# A nanobody against the strands of a Nocardia DUF222 protein

The site on this DUF222 domain-containing protein from Nocardia mixes small hydrophobic side chains with glutamates and arginines across a set of β-strands. A binder has to cover the nonpolar surface while leaving the neighboring charges either solvated or paired.

Target: MEQARVAAERSLRVALEVLDRRRAVSQLDALADSSTVAAVRTLVRADLVPSRELGAAVLAVVHIVMVDERSAEICARYLRGSRRLALAARIERCGPRGWRLTALRIS

Starting nanobody: EVQLVESGGGLVQPGGSLTLSCAASGFTLSGARFAWYRQAPGKKRELVAMILGAGLSDYMDSVKGRFTISRDNAKNSVYLQMNSLRAEDTAVYYCAAMTRAFRPLSWGQGTLVTVSS

The two are predicted to dock like this:
Amino acid sequence: MEQARVAAERSLRVALEVLDRRRAVSQLDALADSSTVAAVRTLVRADLVPSRELGAAVLAVVHIVMVDERSAEICARYLRGSRRLALAARIERCGPRGWRLTALRIS
Amino acid sequence: EVQLVESGGGLVQPGGSLTLSCAASGFTLSGARFAWYRQAPGKKRELVAMILGAGLSDYMDSVKGRFTISRDNAKNSVYLQMNSLRAEDTAVYYCAAMTRAFRPLSWGQGTLVTVSS
Repeated sequence: MEQARVAAERSLRVALEVLDRRRAVSQLDALADSSTVAAVRTLVRADLVPSRELGAAVLAVVHIVMVDERSAEICARYLRGSRRLALAARIERCGPRGWRLTALRIS
Repeated sequence: EVQLVESGGGLVQPGGSLTLSCAASGFTLSGARFAWYRQAPGKKRELVAMILGAGLSDYMDSVKGRFTISRDNAKNSVYLQMNSLRAEDTAVYYCAAMTRAFRPLSWGQGTLVTVSS
């Protein structure tokens, strides 16, 4: 749990900064699987990130539940200005590379 | 093939309650992810609540504290308990099965909820 939570919070903060174009998409390569990185890249390139005009995303509440010893599911909130927004995510322990995001849904 | 059948919609007064049900077949509910969406006339379908494989649930802010999503794996069913209903809750409510990437894979036919005096 503790390792998964630390990894989740770190990976989600980086992902939100990437979605805001405050970090390069490549910064996710070590923190997310290829399908998740591709999904994030698509949102950024197509300008499909919700509510970006409201301000920089700041991760707030993170709720995490272990599915098994190697995977967890996450529901979280992030703030853009005064607006509270939701995300869901999945993180998995992937061999010697540690924990990686394997799914991310923002709304 | 996953099939989802919603029921429990109807006409209710503001402040009232309804319980929506979603009967699933074709998959075991344990470990699966589900959501309730709603669509008011002329509006986009929006996520209302979701329940993840390990039981973690989450809600849109406007329904938090009033709505509760749950599942009963023995009955292969997902529920949405709606309390303190308001006129703005009027919509067709859809149950959705979700992929591991949290994308809707299958939808039910919908059940209409009308909140009106």

Every structure here is predicted, and every binding outcome is computed from those models rather than measured. Numbering runs sequentially along each chain and follows no antibody scheme.

At the start, the binder's CDR2 lies across target V65, E73 and C75, CDR1 contributes a salt bridge to target E73, and CDR3 sits by target R90, A103 and R105. Each step edits the incumbent, the best design so far.

## CDR2 around target E73 and C75

Step 1 is L52→W, at a CDR2 leucine that rests against target E73 and C75. The edit is predicted to render the binder far less potent at binding the target. No reliable pose emerges, possibly because the indole is too large for this space.

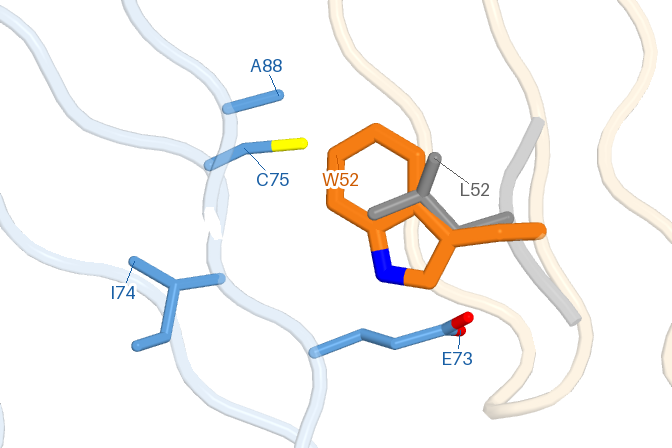
L52→W laid onto the incumbent's pose, with the old side chain gray, the new one orange, and target E73, I74, C75 and A88 blue. These views use one predicted model apiece and draw its polar contacts as dashes; a bond that most other predictions lack is treated as absent in the text.

Step 2, G53→S, edits a CDR2 glycine with a backbone hydrogen bond to target E73. The variant is predicted to bind the target far better and becomes the incumbent. Serine keeps that bond and adds another to E73, while binder R100 gains a backbone hydrogen bond to target R90. The hydroxyl probably helps satisfy a carboxylate that loses water on binding.

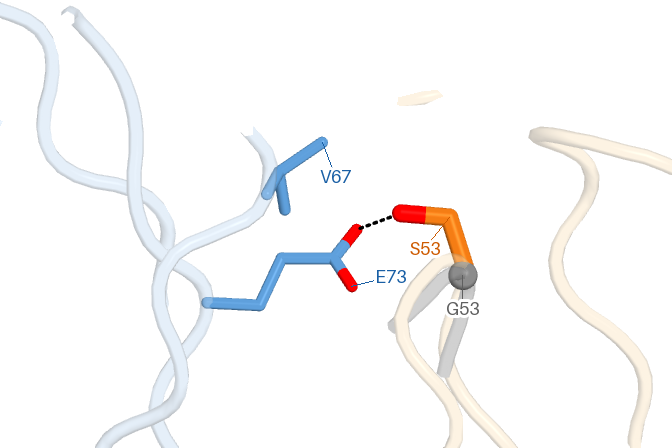
G53→S beside target V67 and E73.

Step 3 is S53→T/D58→N in CDR2. The serine bonds to target E73; the aspartate touches target C75 and forms a salt bridge with R77. The variant gains predicted affinity, and both edits carry forward. T53 keeps both hydrogen bonds, while N58 retains target C75 and trades the salt bridge for contact with A86 and a hydrogen bond to the L87 backbone. An amide can donate a hydrogen bond where a carboxylate cannot, which may explain the gain, though neither edit is isolated.

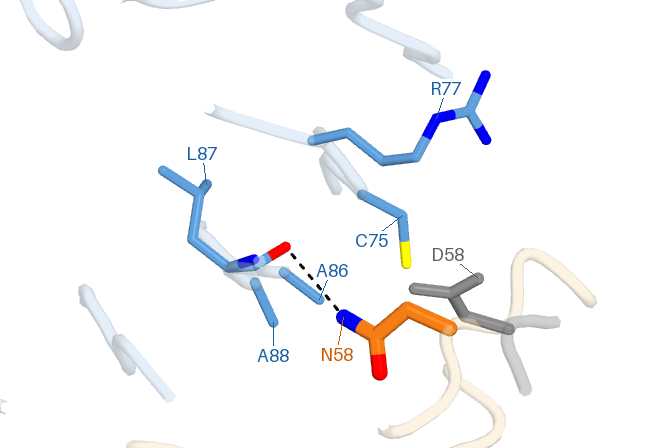
D58→N among target C75, R77, A86 and L87.

## CDR2 and CDR3 across the strands

Step 4 is L52→F/R100→L/R103→G. Binder L52 touches target E73 and C75. In CDR3, R100 packs against and bonds to target R90 and pairs with E92, while R103 grazes target R105. The predicted effect on the binder's hold is a much looser grip. The models settle on no dependable pose, so contacts cannot identify the cause.

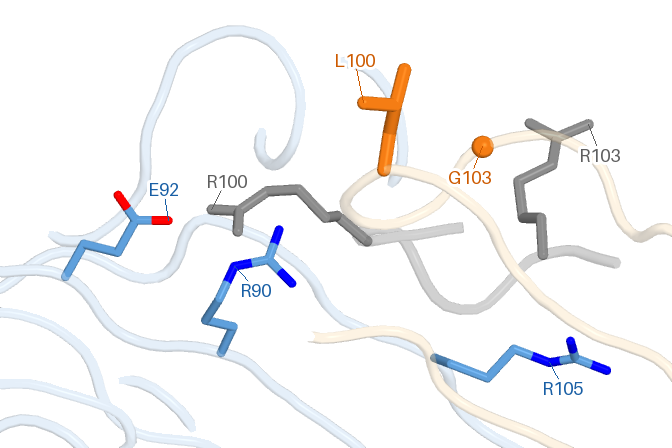
R100→L/R103→G laid onto the incumbent's pose near target R90, E92 and R105.

Step 5 is L56→I/N58→D/R100→L. In CDR2, L56 covers target H63, I64, V65, I74 and C75, and N58 bonds to target L87; R100 pairs with target E92. Carrying these edits, the binder forms a modelled interaction far weaker than the incumbent's. Its placement is uncertain, and the isoleucine's different branching is only one possible cause.

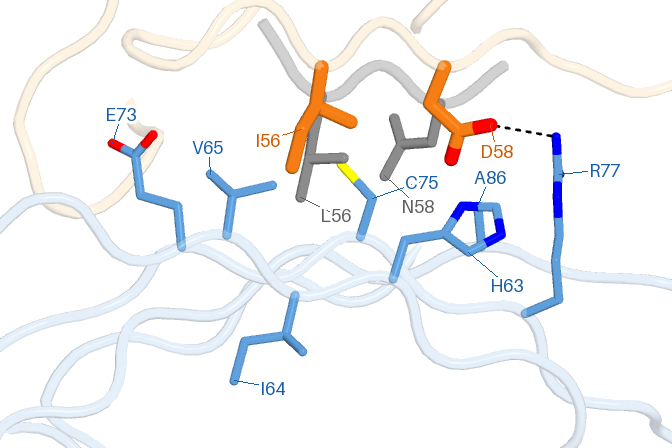
L56→I/N58→D with target H63, V65, C75, R77 and A86.

Step 6, L56→F/P104→D, replaces the leucine on the target's V65 patch and a CDR3 proline that brushes target R105. The pair is predicted to render the binder far less potent. No convincing complex forms. The ring may crowd the patch, or losing proline may loosen CDR3.

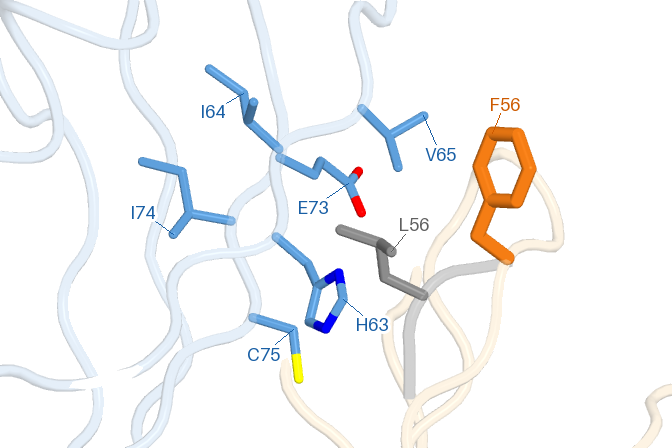
L56→F against target H63, I64, V65, I74 and C75.

Step 7 is L56→Y/R100→V/R103→D, editing the same leucine and the arginines beside target R90 and R105. The variant is expected to bind far worse. Y56 misses target I64 and I74, V100 keeps only packing against target R90, and binder A54 loses its backbone bond to target E73. These losses apparently outweigh a new salt bridge from D103 to target R105.

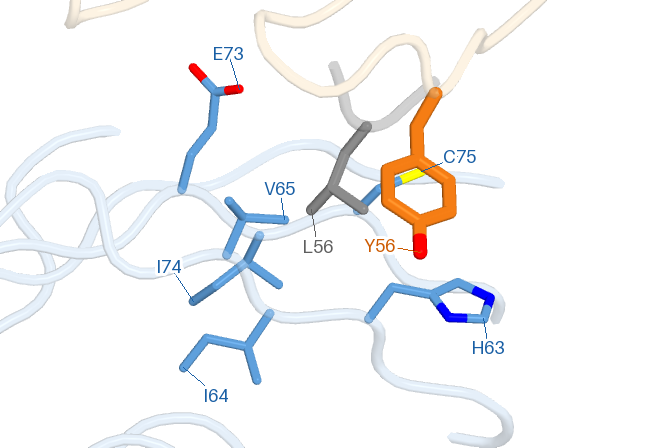
L56→Y against target H63, I64, V65, I74 and C75.

## CDR1 and target E73

Step 8, R33→F, edits the arginine that forms a salt bridge with target E73. The variant loses a great deal of predicted affinity. F33 packs against target E73, A88 and A89, but the pose shifts and binder F102 loses those two alanines. The likely costs are a carboxylate without its countercharge and a disturbed CDR3.

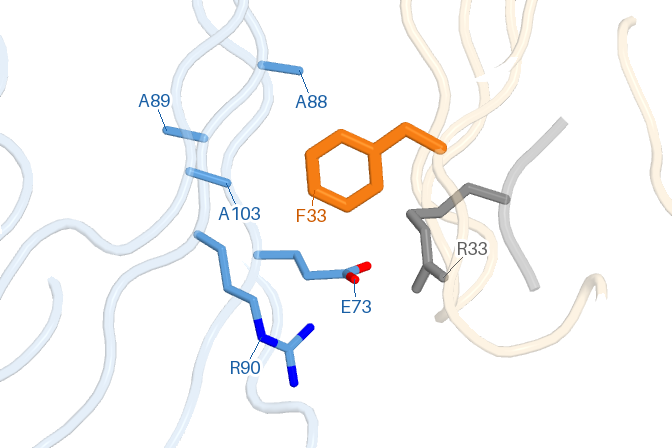
R33→F near target E73, A88, A89 and R90.

## CDR3 at target R90, together with CDR2

Step 9 is L52→Y/N58→Y/R100→L. Binder L52 and N58 both touch target C75, and R100 contacts target R90 and E92. The computed hold on the target is far looser. There is no trustworthy pose, although two new rings near C75 could plausibly crowd CDR2.

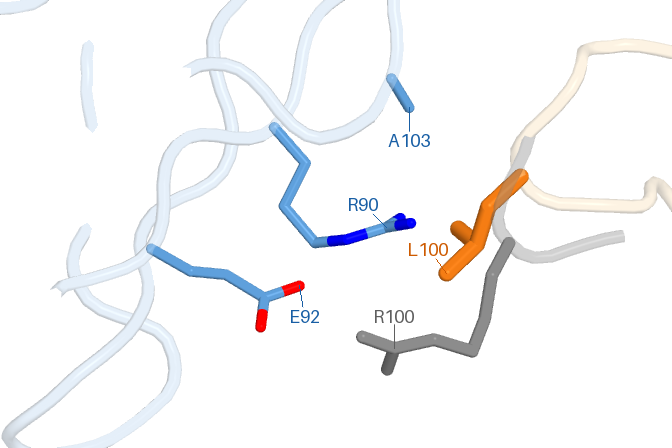
R100→L laid onto the incumbent's pose by target R90, E92 and A103.

Step 10, N58→D/R100→F, replaces the partners of the target's L87 backbone and E92. With both edits, the predicted interaction is much weaker than the incumbent's. The binder cannot be placed reliably, perhaps because neither new side chain can donate the hydrogen bonds of the old one.

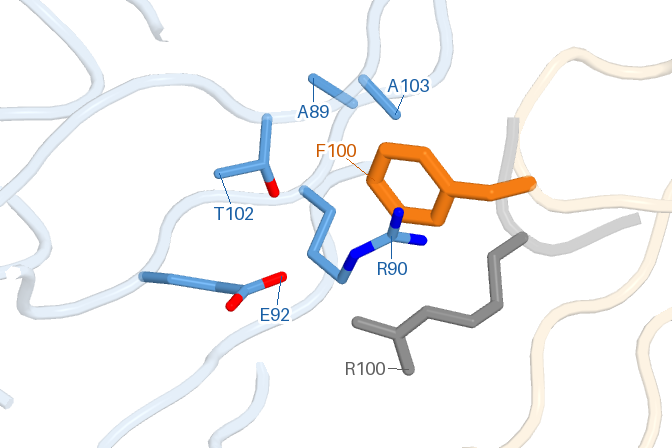
R100→F laid onto the incumbent's pose by target R90, E92 and T102.

Step 11 is A54→L/R100→Y. The CDR2 alanine touches target V65 and has a backbone bond to E73, and the arginine lies against target R90 and E92. The edits are predicted to render the binder far less potent. Added bulk may fit poorly at either site, but there is no firm pose to check.

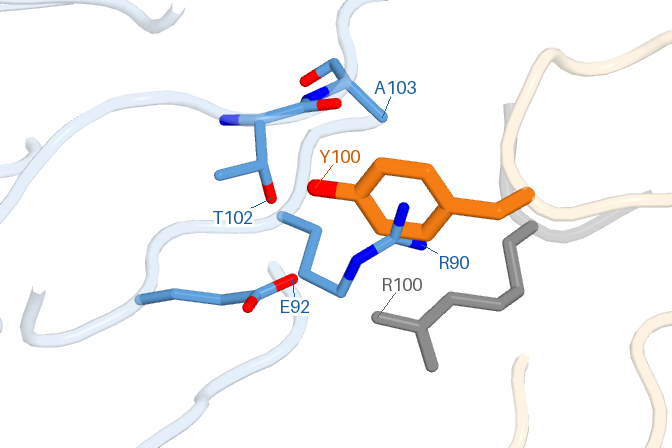
R100→Y laid onto the incumbent's pose by target R90, E92 and A103.

## The CDR2 face and its surroundings

Step 12 is L52→F/N58→D/A101→R. L52 touches target E73 and C75, N58 bonds to target L87, and A101 in CDR3 grazes target R90 and A103. The variant is predicted to bind worse. F52 adds target A88, D58 exchanges the L87 bond for a salt bridge with target R77, and R101 reaches target S35, T36, T102 and A103. However, binder A54 loses its bond to target E73, and L56 loses target I64 and I74. Poorer seating of CDR2 may outweigh the additions.

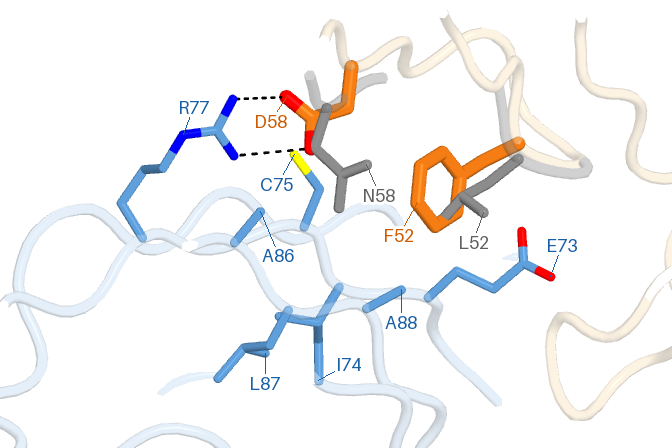
L52→F/N58→D with target E73, C75, R77, L87 and A88.

Step 13, L52→T, puts a smaller, polar residue where leucine meets target E73 and C75. The variant's predicted affinity falls steeply, and no clear pose remains. Threonine probably lacks the nonpolar reach to fill this space.

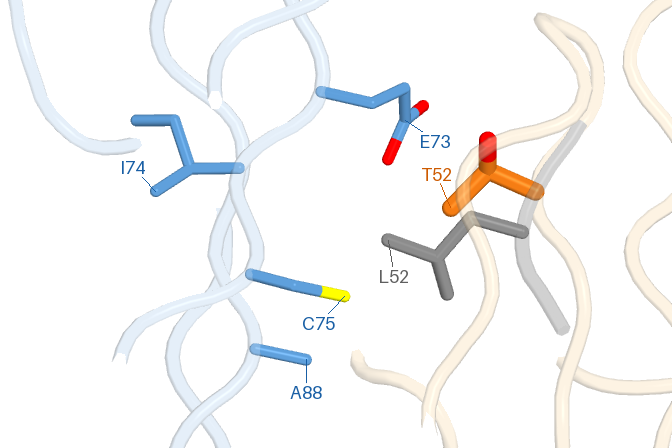
L52→T laid onto the incumbent's pose by target E73, C75 and A88.

Step 14 is T53→Y/S57→I in CDR2. The threonine hydrogen-bonds to target E73, and the serine skims target C75. The modelled hold becomes much looser. Y53 touches target V67 and keeps only the backbone bond to E73, while I57 remains marginal and binder A54 also loses its E73 bond. Tyrosine's hydroxyl likely sits too far out to replace threonine's, though the edits are not separated.

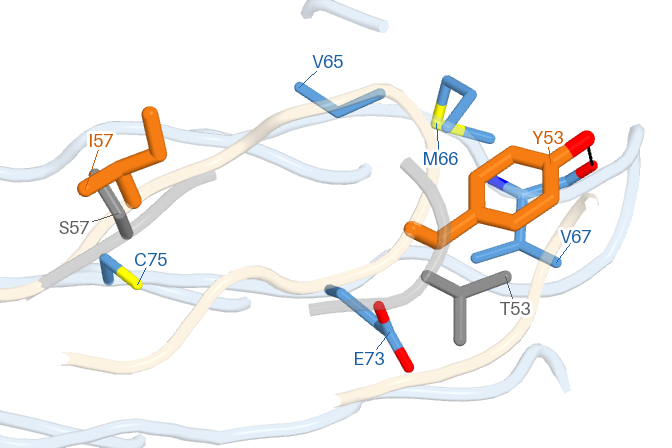
T53→Y/S57→I with target V65, V67, E73 and C75.

Step 15, L56→V/N58→L/R100→E, edits the residues on the target's V65 patch, L87 backbone and R90/E92 pair. Carrying them, the binder is expected to interact far more weakly than the incumbent. V56 reaches only target V65 and C75. L58 lies against target A86, L87 and A88 without the hydrogen bond, and E100 pairs with target R90 but sits near the like-charged E92. Thinner packing at 56, the missing bond and repulsion may all contribute.

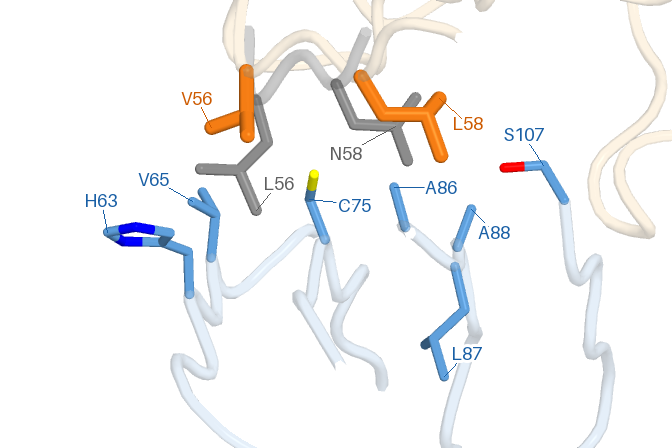
L56→V/N58→L with target V65, C75, A86, L87 and A88.

Step 16 is L52→R, again at the leucine against target E73 and C75. The edit is predicted to render the binder far less potent, and the pose is unresolved. Despite the nearby glutamate, this position seems to need compact nonpolar packing more than a positive charge.

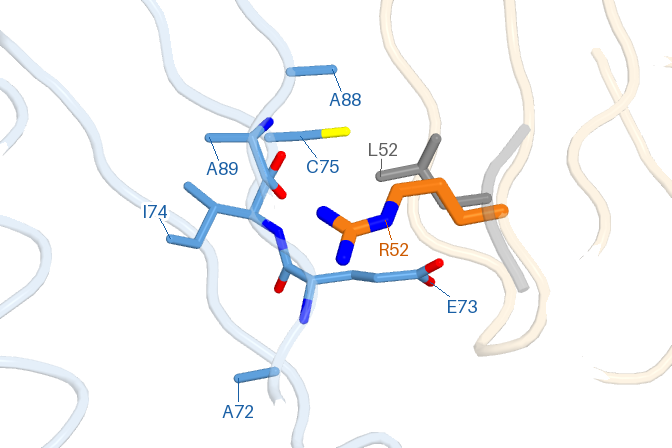
L52→R laid onto the incumbent's pose by target E73, C75 and A88.

Step 17 is L52→T/L56→F/R100→K. Both leucines touch target C75, and the arginine pairs with target E92. The variant is predicted to bind far worse, with no credible pose. L52→T was already costly alone, so this says little about lysine at 100.

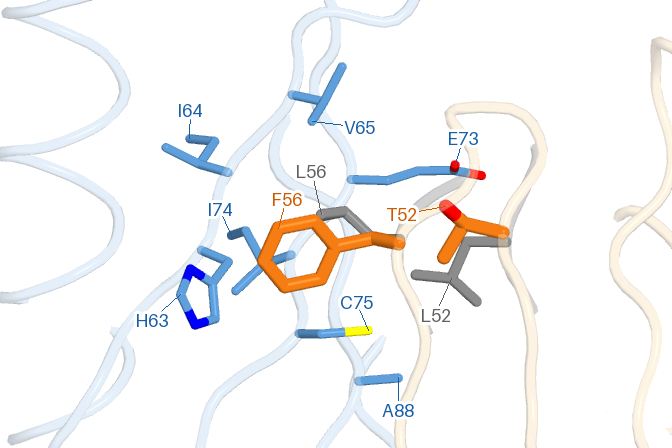
L52→T/L56→F laid onto the incumbent's pose by target H63, V65, E73 and C75.

## CDR3 around target A103

Step 18 is N58→M/R100→M/F102→S. N58 and R100 make polar contacts with target L87 and E92, respectively, while F102 covers target A88, A89, A103 and R105. The variant loses much of its computed affinity. No pose is dependable, but the removal of an aromatic ring and of hydrogen-bond donors offers a plausible reason.

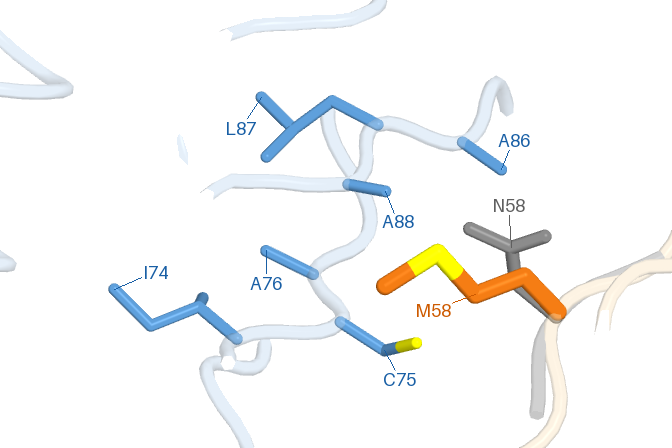
N58→M laid onto the incumbent's pose by target C75, A86, L87 and A88.

Step 19 is L29→F/T53→S/A101→R. L29 in CDR1 has no lasting target contact, T53 bonds to target E73, and A101 lightly touches target R90 and A103. The predicted hold is tighter, and this variant becomes the incumbent. F29 still makes no steady contact, and S53 keeps both E73 bonds. R101 forms a salt bridge with target D33, hydrogen-bonds to target T36 and the T102 backbone, and rests on A103. Binder R100 meanwhile loses its bonds to target R90 and E92. The long reach of R101 may supply the gain, but the edit is never tested alone and also appears in the weaker variant of step 12.

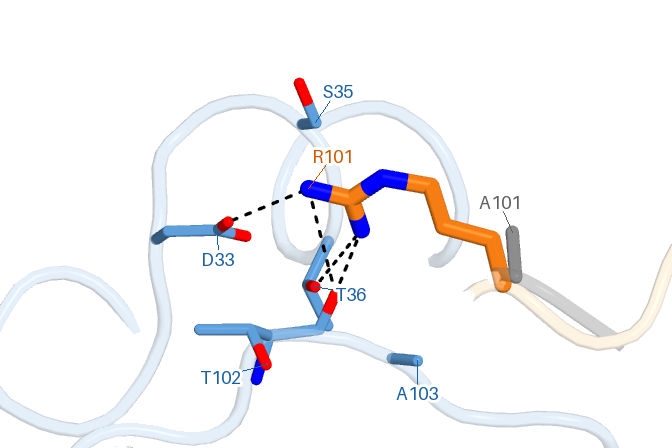
A101→R among target D33, S35, T36, T102 and A103.

## The whole interface

The best design is that of step 19, predicted to bind far better than the start and differing from it by L29→F/G53→S/D58→N/A101→R.

Final nanobody: EVQLVESGGGLVQPGGSLTLSCAASGFTFSGARFAWYRQAPGKKRELVAMILSAGLSNYMDSVKGRFTISRDNAKNSVYLQMNSLRAEDTAVYYCAAMTRRFRPLSWGQGTLVTVSS

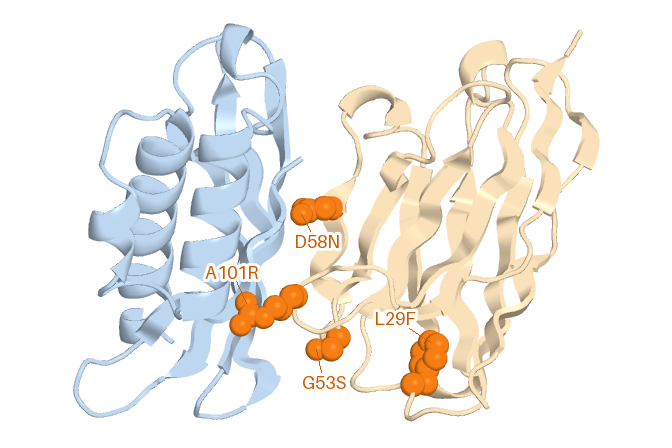
The final complex, with the target pale blue, the binder pale orange, and side chains that differ from the start as orange spheres.

The predictions favor a binder that gives target E73 polar partners: arginine at binder position 33 and a small hydroxyl side chain, serine or threonine, at 53. They also favor leucine at 52, against target E73 and C75. Single edits support R33, S53 and L52 directly.

Combined edits suggest the remaining preferences: leucine at 56 on the target's V65 patch, asparagine at 58 for the target's L87 backbone, arginine at 101 toward target D33 and T36, and phenylalanine at 102 over the target's alanines. Keeping R100 is the cautious choice, since every variant replacing it is predicted to bind far worse, although each carries other edits too.

The models disfavor very bulky, short polar or charged replacements at 52, reshaping the side chain at 56, and swapping the partners of target E73 for aromatic rings. They reward new salt bridges only in designs where CDR2 keeps its close fit to the strands.